The nanobody covered a patch of beta sheet and a neighbouring helix near the C-terminus of its target, a BolA family protein from Methylotenera. That surface mixed hydrophobic side chains with charged and polar ones, and all three CDR loops of the starting binder reached it.

Target sequence: MLSAQQLETYITQNLACDYIKVLGDDGTHFEAVIVSPEFVGKTMIKQHQLVYAALGDRMRAEIHALSMRTLTPEAWLKLQGGN

Starting nanobody (VHH): QVQLQESGGGLVQAGGSLRLSCAASRSLSFVALDNWYRQPPGMQRELVATIYLNGSTTYADSVKGRFTISRDRARNTVYLQMNSLKPEDTGVYYCNALQLGLGTAPDEEYWGQGTQVTVSS

A model of the two together, with the target as the first chain:
């Protein structure tokens, strides 16, 4: 059974992240906020595809649902009261 | 549906203090910011204080140094400590939260019903 911390580890190993937080107490349904400079200039769909690529085929077989908010570092800074 | 509920309002003499509480009916994940607003009698609602996800705070000039916003994540509660109250602080105080949307879901804004604060001279 997957943990939220395992997902954070796998994603950060394969995708540069300025911030990541994954929640998922049941081990199969997860929510995440992920901030990455690799998301700049990409649509939401492309950004989500990068996260799934970072997780790889093994992890995708074990996840029933991953709902995520993907943000560029600039968008993230604006949410934190910056610039 | 998430419900925000304010409490702690009431009648207080000028110079006094009150602590407002805003409790969420369940834990909210990924709240970008929490606000307190107030609506003075016969006036439009105005922003009083904000606390952001990273813990930083901002205040309206009229309350700086007198009011403090804080958050207790374990209790799903946001507070407004109001010191050195003035009659001009009279109004209905509302809490407000902006939750980040996930996937295709939009960001969600939640409001409380309000609590009356009356400061007499």
């Amino acid at each position: 059974m997957l943990s939220a911390q395992q997902l954070e580890t796998y994603i950060t190993q394969n995708l540069a992240c300025d911030y990541i937080k994954v929640l998922g107490d049941d081990g199969t349904h997860f929510e995440a906020v992920i901030v990455s400079p690799e998301f700049v200039g990409k649509t939401m769909i492309k950004q989500h595809q990068l996260v799934y690529a970072a997780l790889g085929d093994r992890m995708r077989a074990e996840i029933h649902a991953l709902s995520m908010r993907t943000l560029t570092p600039e968008a993230w800074l604006k949410l934190q009261g910056g610039n | 549906q998430v419900q925000l509920q304010e409490s702690g309002g009431g009648l207080v003499q000028a110079g006094g203090s009150l602590r407002l509480s805003c409790a969420a009916s369940r834990s909210l994940s990924f709240v970008a910011l929490d606000n307190w607003y107030r609506q003075p009698p016969g006036m439009q609602r105005e922003l009083v204080a904000t606390i952001y996800l990273n813990g930083s705070t901002t205040y309206a000039d009229s309350v700086k140094g007198r009011f403090t916003i804080s958050r207790d994540r374990a209790r799903n509660t946001v507070y407004l400590q109001m010191n050195s109250l003035k009659p001009e602080d009279t109004g209905v105080y509302y809490c407000n939260a902006l939750q980040l949307g996930l996937g295709t879901a939009p960001d969600e804004e939640y409001w409380g019903q309000g609590t009356q604060v009356t400061v007499s001279s």

Structures and binding effects alike were predicted from modelled interfaces, and none was measured. Residues are numbered sequentially along each chain, without an antibody numbering scheme. Each variant was built on the best design so far, called the current lead, and compared with it.

## Variant 1: F30K

The binder's F30, in CDR1, lay across the target's sheet against K21, L23, E31, A32 and V33. Compared with the current lead, the binder carrying F30K showed a large loss of predicted affinity. No reliable bound arrangement emerged. Lysine probably failed to replace the ring's broad nonpolar face, and it would have brought a positive charge near the target's K21.

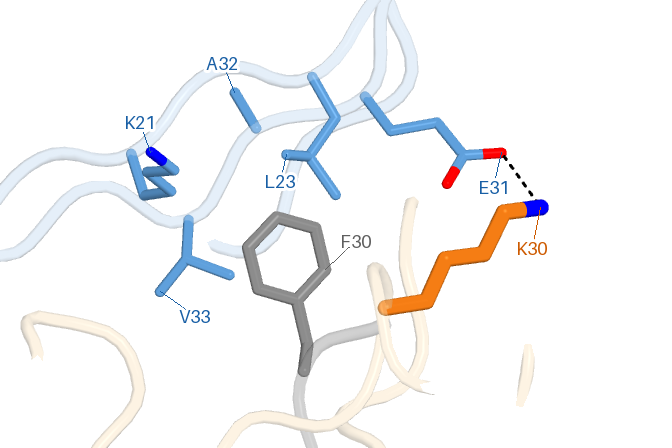
F30K beside target K21, L23, E31, A32 and V33, with the old side chain in gray, the new one in orange and the target's residues in blue. These views use one predicted model apiece and draw its polar contacts as dashes; the text counts only contacts that most of the models share.

## Variant 2: Y52F

Y52, in the binder's CDR2, rested on target Q80 and G81 at the end of the helix. With Y52F, predicted binding was flat, and the lead stayed as it was. Phenylalanine kept those contacts and also reached target L79, so the tyrosine hydroxyl appeared to contribute little.

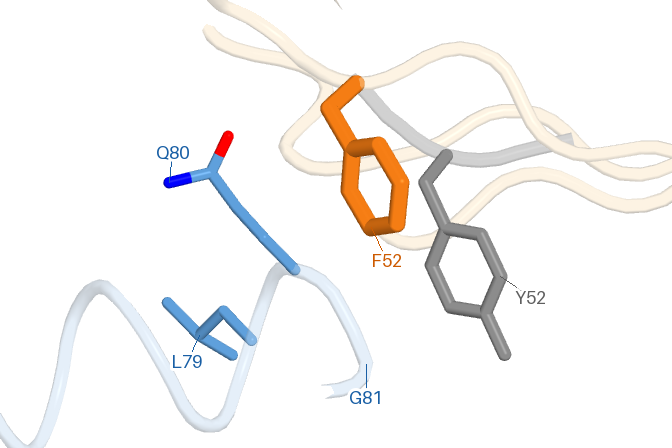
Y52F with target L79, Q80 and G81.

## Variant 3: L102A

The binder's L102, in CDR3, nestled among target E31, S67, M68 and R69. After L102A, modelled binding moved downward. The variant could not be placed on the target with confidence. Alanine's methyl group was probably too short to cover the sheet where leucine had, a reminder that polar and charged residues also offer carbon atoms to pack against.

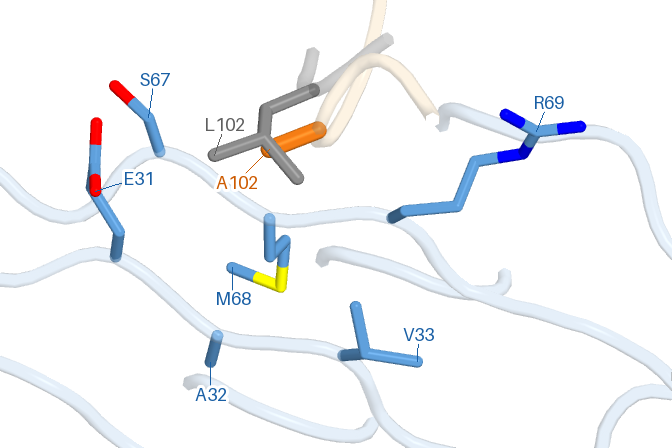
L102A, overlaid on the earlier design's pose, with target E31, A32, V33, S67, M68 and R69.

## Variant 4: F30V

F30V put a small, branched hydrophobe in place of the CDR1 ring that spanned target K21, L23, E31, A32 and V33. The prediction was that engagement with the target would be impaired. The binding geometry became uncertain, although the penalty was smaller than with lysine. Together, these substitutions suggested that nonpolar character helped here, but that the patch also needed a large side chain.

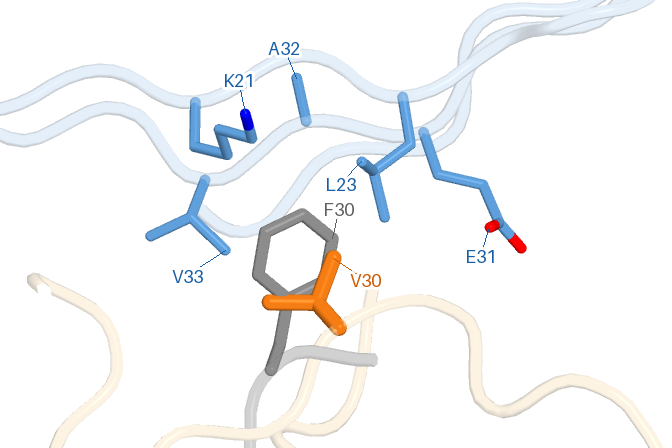
F30V with target K21, L23, E31, A32 and V33.

## Variant 5: Y52G

Y52G removed the whole binder side chain that lay against target Q80 and G81. Predicted affinity was maintained, and the lead did not change. Glycine only grazed Q80, while the binder's L33 settled against target L79 and its N54 against target W76. These neighbours may have made up for the ring, or the ring may never have contributed much.

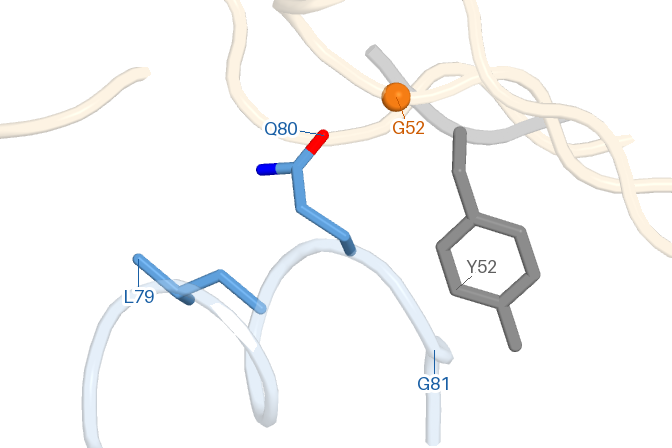
Y52G with target L79, Q80 and G81.

## Variant 6: L53F

L53, in the binder's CDR2, leaned on W76 of the target's helix. L53F was predicted to be neutral for binding and was not carried forward. Phenylalanine kept the W76 contact and extended to target Y19. An aromatic ring is a plausible partner for both, but leucine apparently already supplied what this spot rewarded.

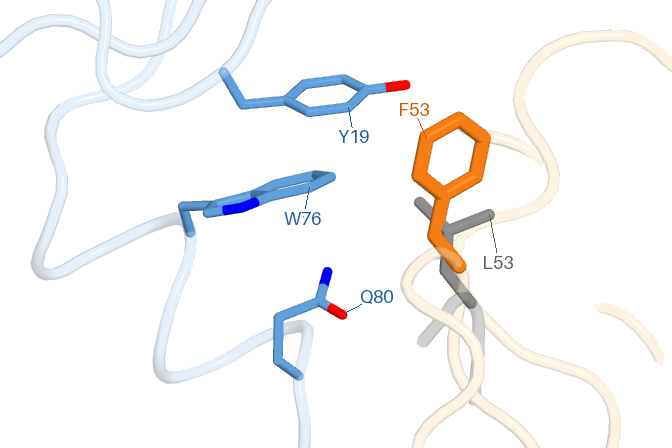
L53F with target Y19, W76 and Q80.

## Variant 7: Y52Q

Y52Q swapped the binder's ring over target Q80 and G81 for a flexible, uncharged amide. The variant showed essentially no change in predicted affinity, so the lead kept tyrosine. Glutamine still touched Q80, and the binder's L33 now did too. With phenylalanine, glycine and glutamine all tolerated, size and aromaticity seemed unimportant at this position.

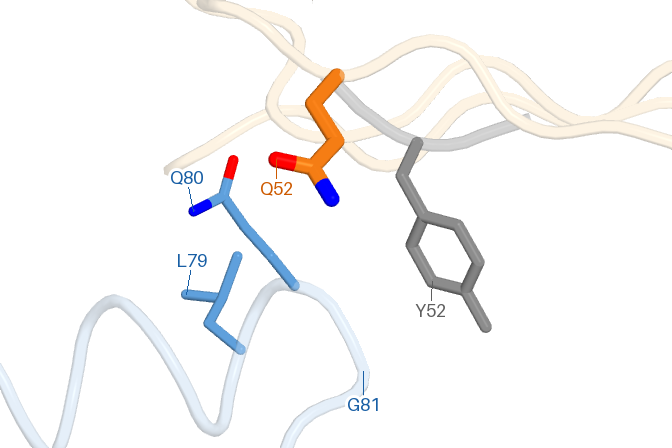
Y52Q with target L79, Q80 and G81.

## Variant 8: L100E

The binder's L100, in CDR3, made a hydrophobic contact with L79 on the target's helix. With L100E, computed binding was down against the current lead. No dependable pose was found. A carboxylate is costly to pull out of water and makes a poor partner for leucine, which probably outweighed any attraction to the nearby target R69.

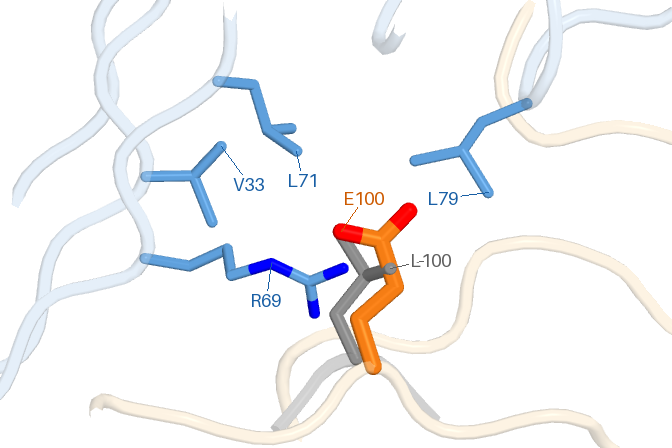
L100E, overlaid on the earlier design's pose, with target V33, R69, L71 and L79.

## Variant 9: G101Q

G101, in the binder's CDR3, hydrogen-bonded to target R69 through its backbone. After G101Q, modelled binding moved sharply downward. The complex no longer had a well-defined arrangement. Glutamine has the same backbone bonding groups, so the likelier trouble was a lack of room for its side chain, or a loop shape that only glycine adopts easily.

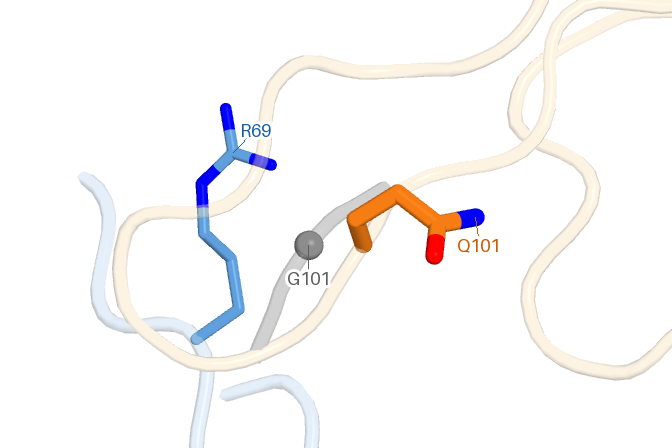
G101Q with target R69.

## Variant 10: Y52E

Y52E placed an acid where the binder's tyrosine met target Q80 and G81. Engagement with the target was predicted to be impaired. The model gave no trustworthy placement, so there were no new contacts to explain the loss. Because the similarly sized glutamine had been tolerated, the negative charge was the likely cause, perhaps because helix C-termini tend to disfavor nearby acids.

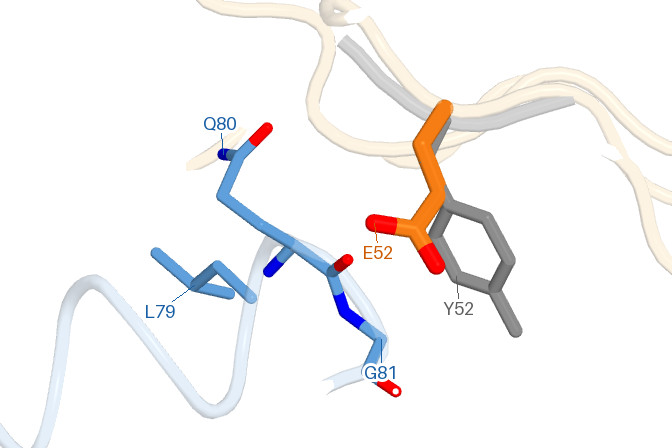
Y52E, overlaid on the earlier design's pose, with target L79, Q80 and G81.

## Variant 11: N54P

The binder's N54, in CDR2, lay against target Q80 and hydrogen-bonded to it through the backbone. With N54P, predicted affinity improved, and this variant became the current lead. The hydrogen bond disappeared, but proline sat against both W76 and Q80 of the target. Proline rings stack well on tryptophan and restrict backbone motion, and either effect could have outweighed the lost bond.

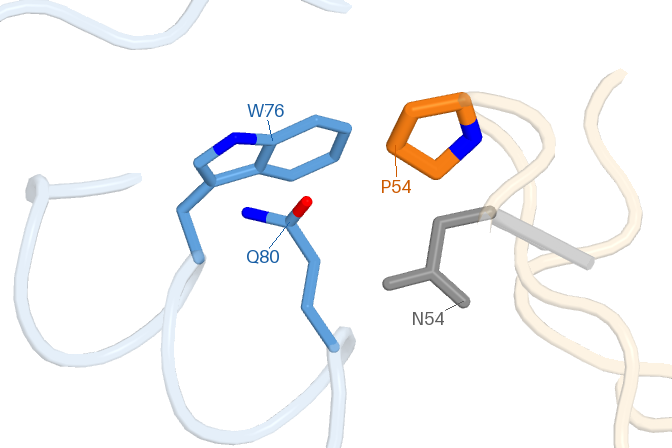
N54P with target W76 and Q80.

## Variant 12: G101R

G101R, made on the N54P lead, added a long, positive side chain to the binder residue whose backbone bonded to target R69. It was predicted to be strongly detrimental to binding. No convincing complex was obtained. Repulsion from R69 may have contributed, but neutral glutamine had also been very costly, which pointed to crowding or loop geometry.

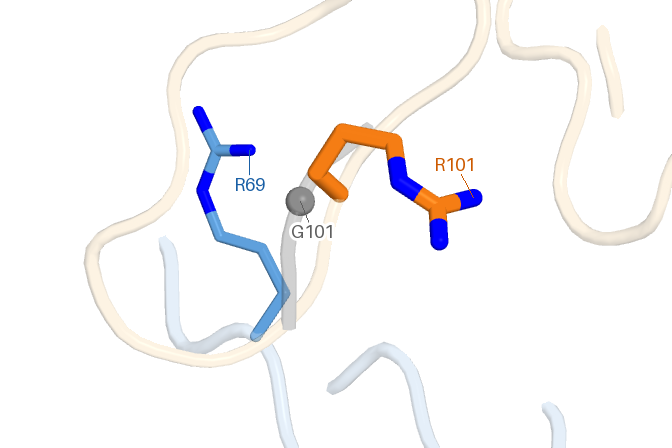
G101R with target R69.

## Variant 13: S29D

The binder's S29, in CDR1, formed a hydrogen bond with target E31. Compared with the current lead, the binder carrying S29D showed a loss of predicted affinity. Aspartate touched target L23, but the hydrogen bond was gone and its carboxylate sat close to that of E31. Trading a hydrogen-bond donor for a like charge was the probable cause.

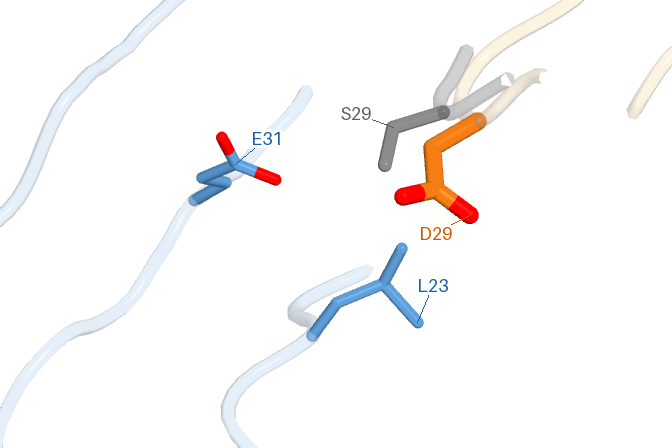
S29D with target L23 and E31.

## Variant 14: G101D

G101D introduced a short acid at the binder glycine that bonded through its backbone to target R69. Computed binding was far down against the current lead. Again the binder's position could not be established, even though aspartate could in principle pair with arginine. Neutral, positive and negative replacements had all been heavily penalized, so the need seemed to be for glycine's small size or backbone freedom.

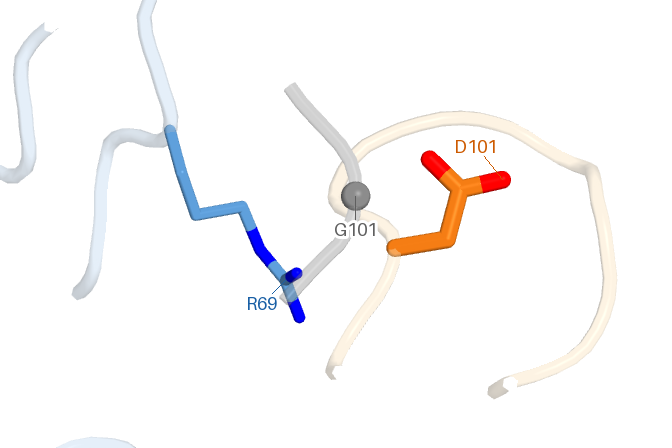
G101D, overlaid on the earlier design's pose, with target R69.

## Variant 15: L100F

L100F enlarged the binder's CDR3 hydrophobe that touched target L79. Modelled binding moved downward relative to the current lead. Phenylalanine reached target V33, R69, L71 and L79, so the contacts alone did not explain the loss. The rigid ring may have fitted awkwardly or disturbed the loop around R69. Leucine had now outperformed both a charged and a bulkier replacement.

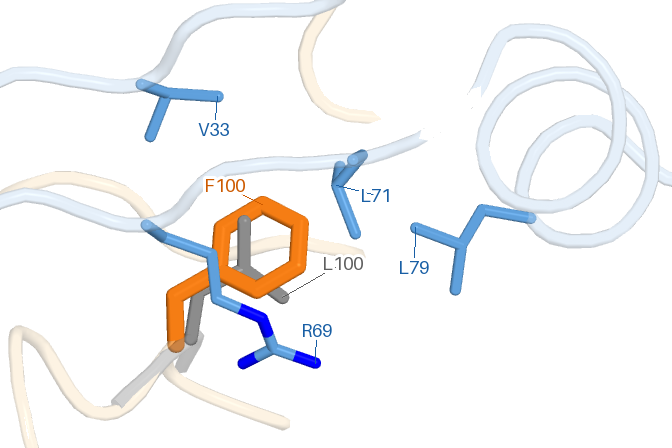
L100F with target V33, R69, L71 and L79.

## Variant 16: G103D

The binder's G103, in CDR3, made a backbone-to-backbone hydrogen bond with target M68. With G103D, engagement was predicted to be enhanced, and the substitution joined N54P in the current lead. Aspartate kept the original bond, lay against and hydrogen-bonded to target S67, and added a hydrogen bond to the M68 backbone. A short carboxylate is well suited to accepting bonds from a hydroxyl and a backbone amide, which probably secured the loop to the strand. Unlike G101, this glycine evidently had room for a side chain.

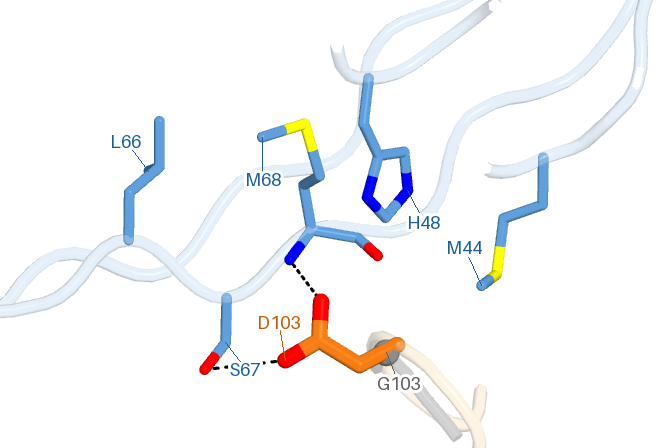
G103D with target M44, H48, L66, S67 and M68.

## Variant 17: L33R

The binder's L33, in CDR1, only brushed target L79. With L33R, predicted affinity improved, and the substitution was kept in the current lead. Arginine formed a hydrogen bond to the backbone of L79. Carbonyls near the end of a helix often lack partners, and a long, positive donor is well suited to reaching them. That would also fit the penalty for Y52E in the same area.

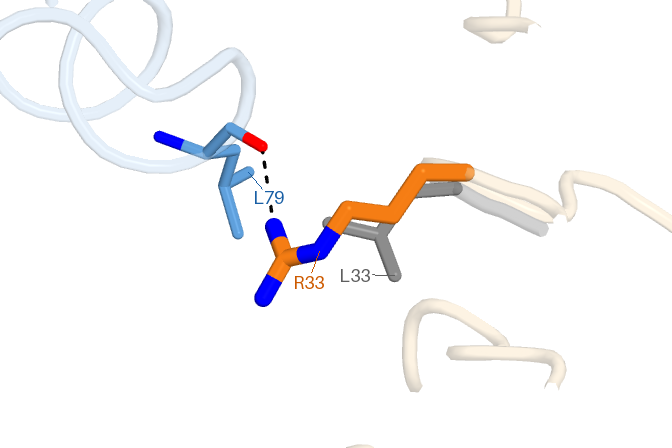
L33R with target L79.

## The resulting design

The best design overall carried L33R/N54P/G103D. It was predicted to bind far better than the starting nanobody, and its interface was modelled with confidence.

Final sequence: QVQLQESGGGLVQAGGSLRLSCAASRSLSFVARDNWYRQPPGMQRELVATIYLPGSTTYADSVKGRFTISRDRARNTVYLQMNSLKPEDTGVYYCNALQLGLDTAPDEEYWGQGTQVTVSS

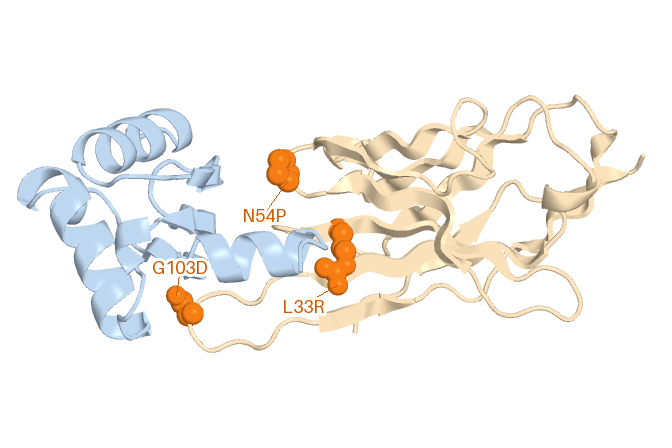
The whole final complex, with the target in pale blue, the binder in pale orange and the side chains that differ from the start as orange spheres.

## What the predictions favored for this target

On the sheet, the predictions favored substantial hydrophobes: the binder's F30 over target K21, L23, E31, A32 and V33, and its L102 against target E31, S67, M68 and R69. Around these, they favored a hydrogen-bond donor at binder position 29 for target E31, glycine at 101 beside target R69, and aspartate at 103 for target S67 and the M68 backbone. The binder's D107 also formed a salt bridge with R69 in the starting and final models, although its contribution was never tested.

On the helix, the predictions favored leucine at binder position 100 against target L79, proline at 54 against target W76 and Q80, and arginine at 33 for the L79 backbone. Position 53 accepted leucine or phenylalanine, and position 52 accepted every uncharged residue tried.

The things to avoid, by the same predictions, were shrinking the binder's F30 or L102, putting lysine at 30, placing acids at 29, 52 or 100, enlarging 100 to phenylalanine, and replacing G101, where every side chain tried was heavily penalized.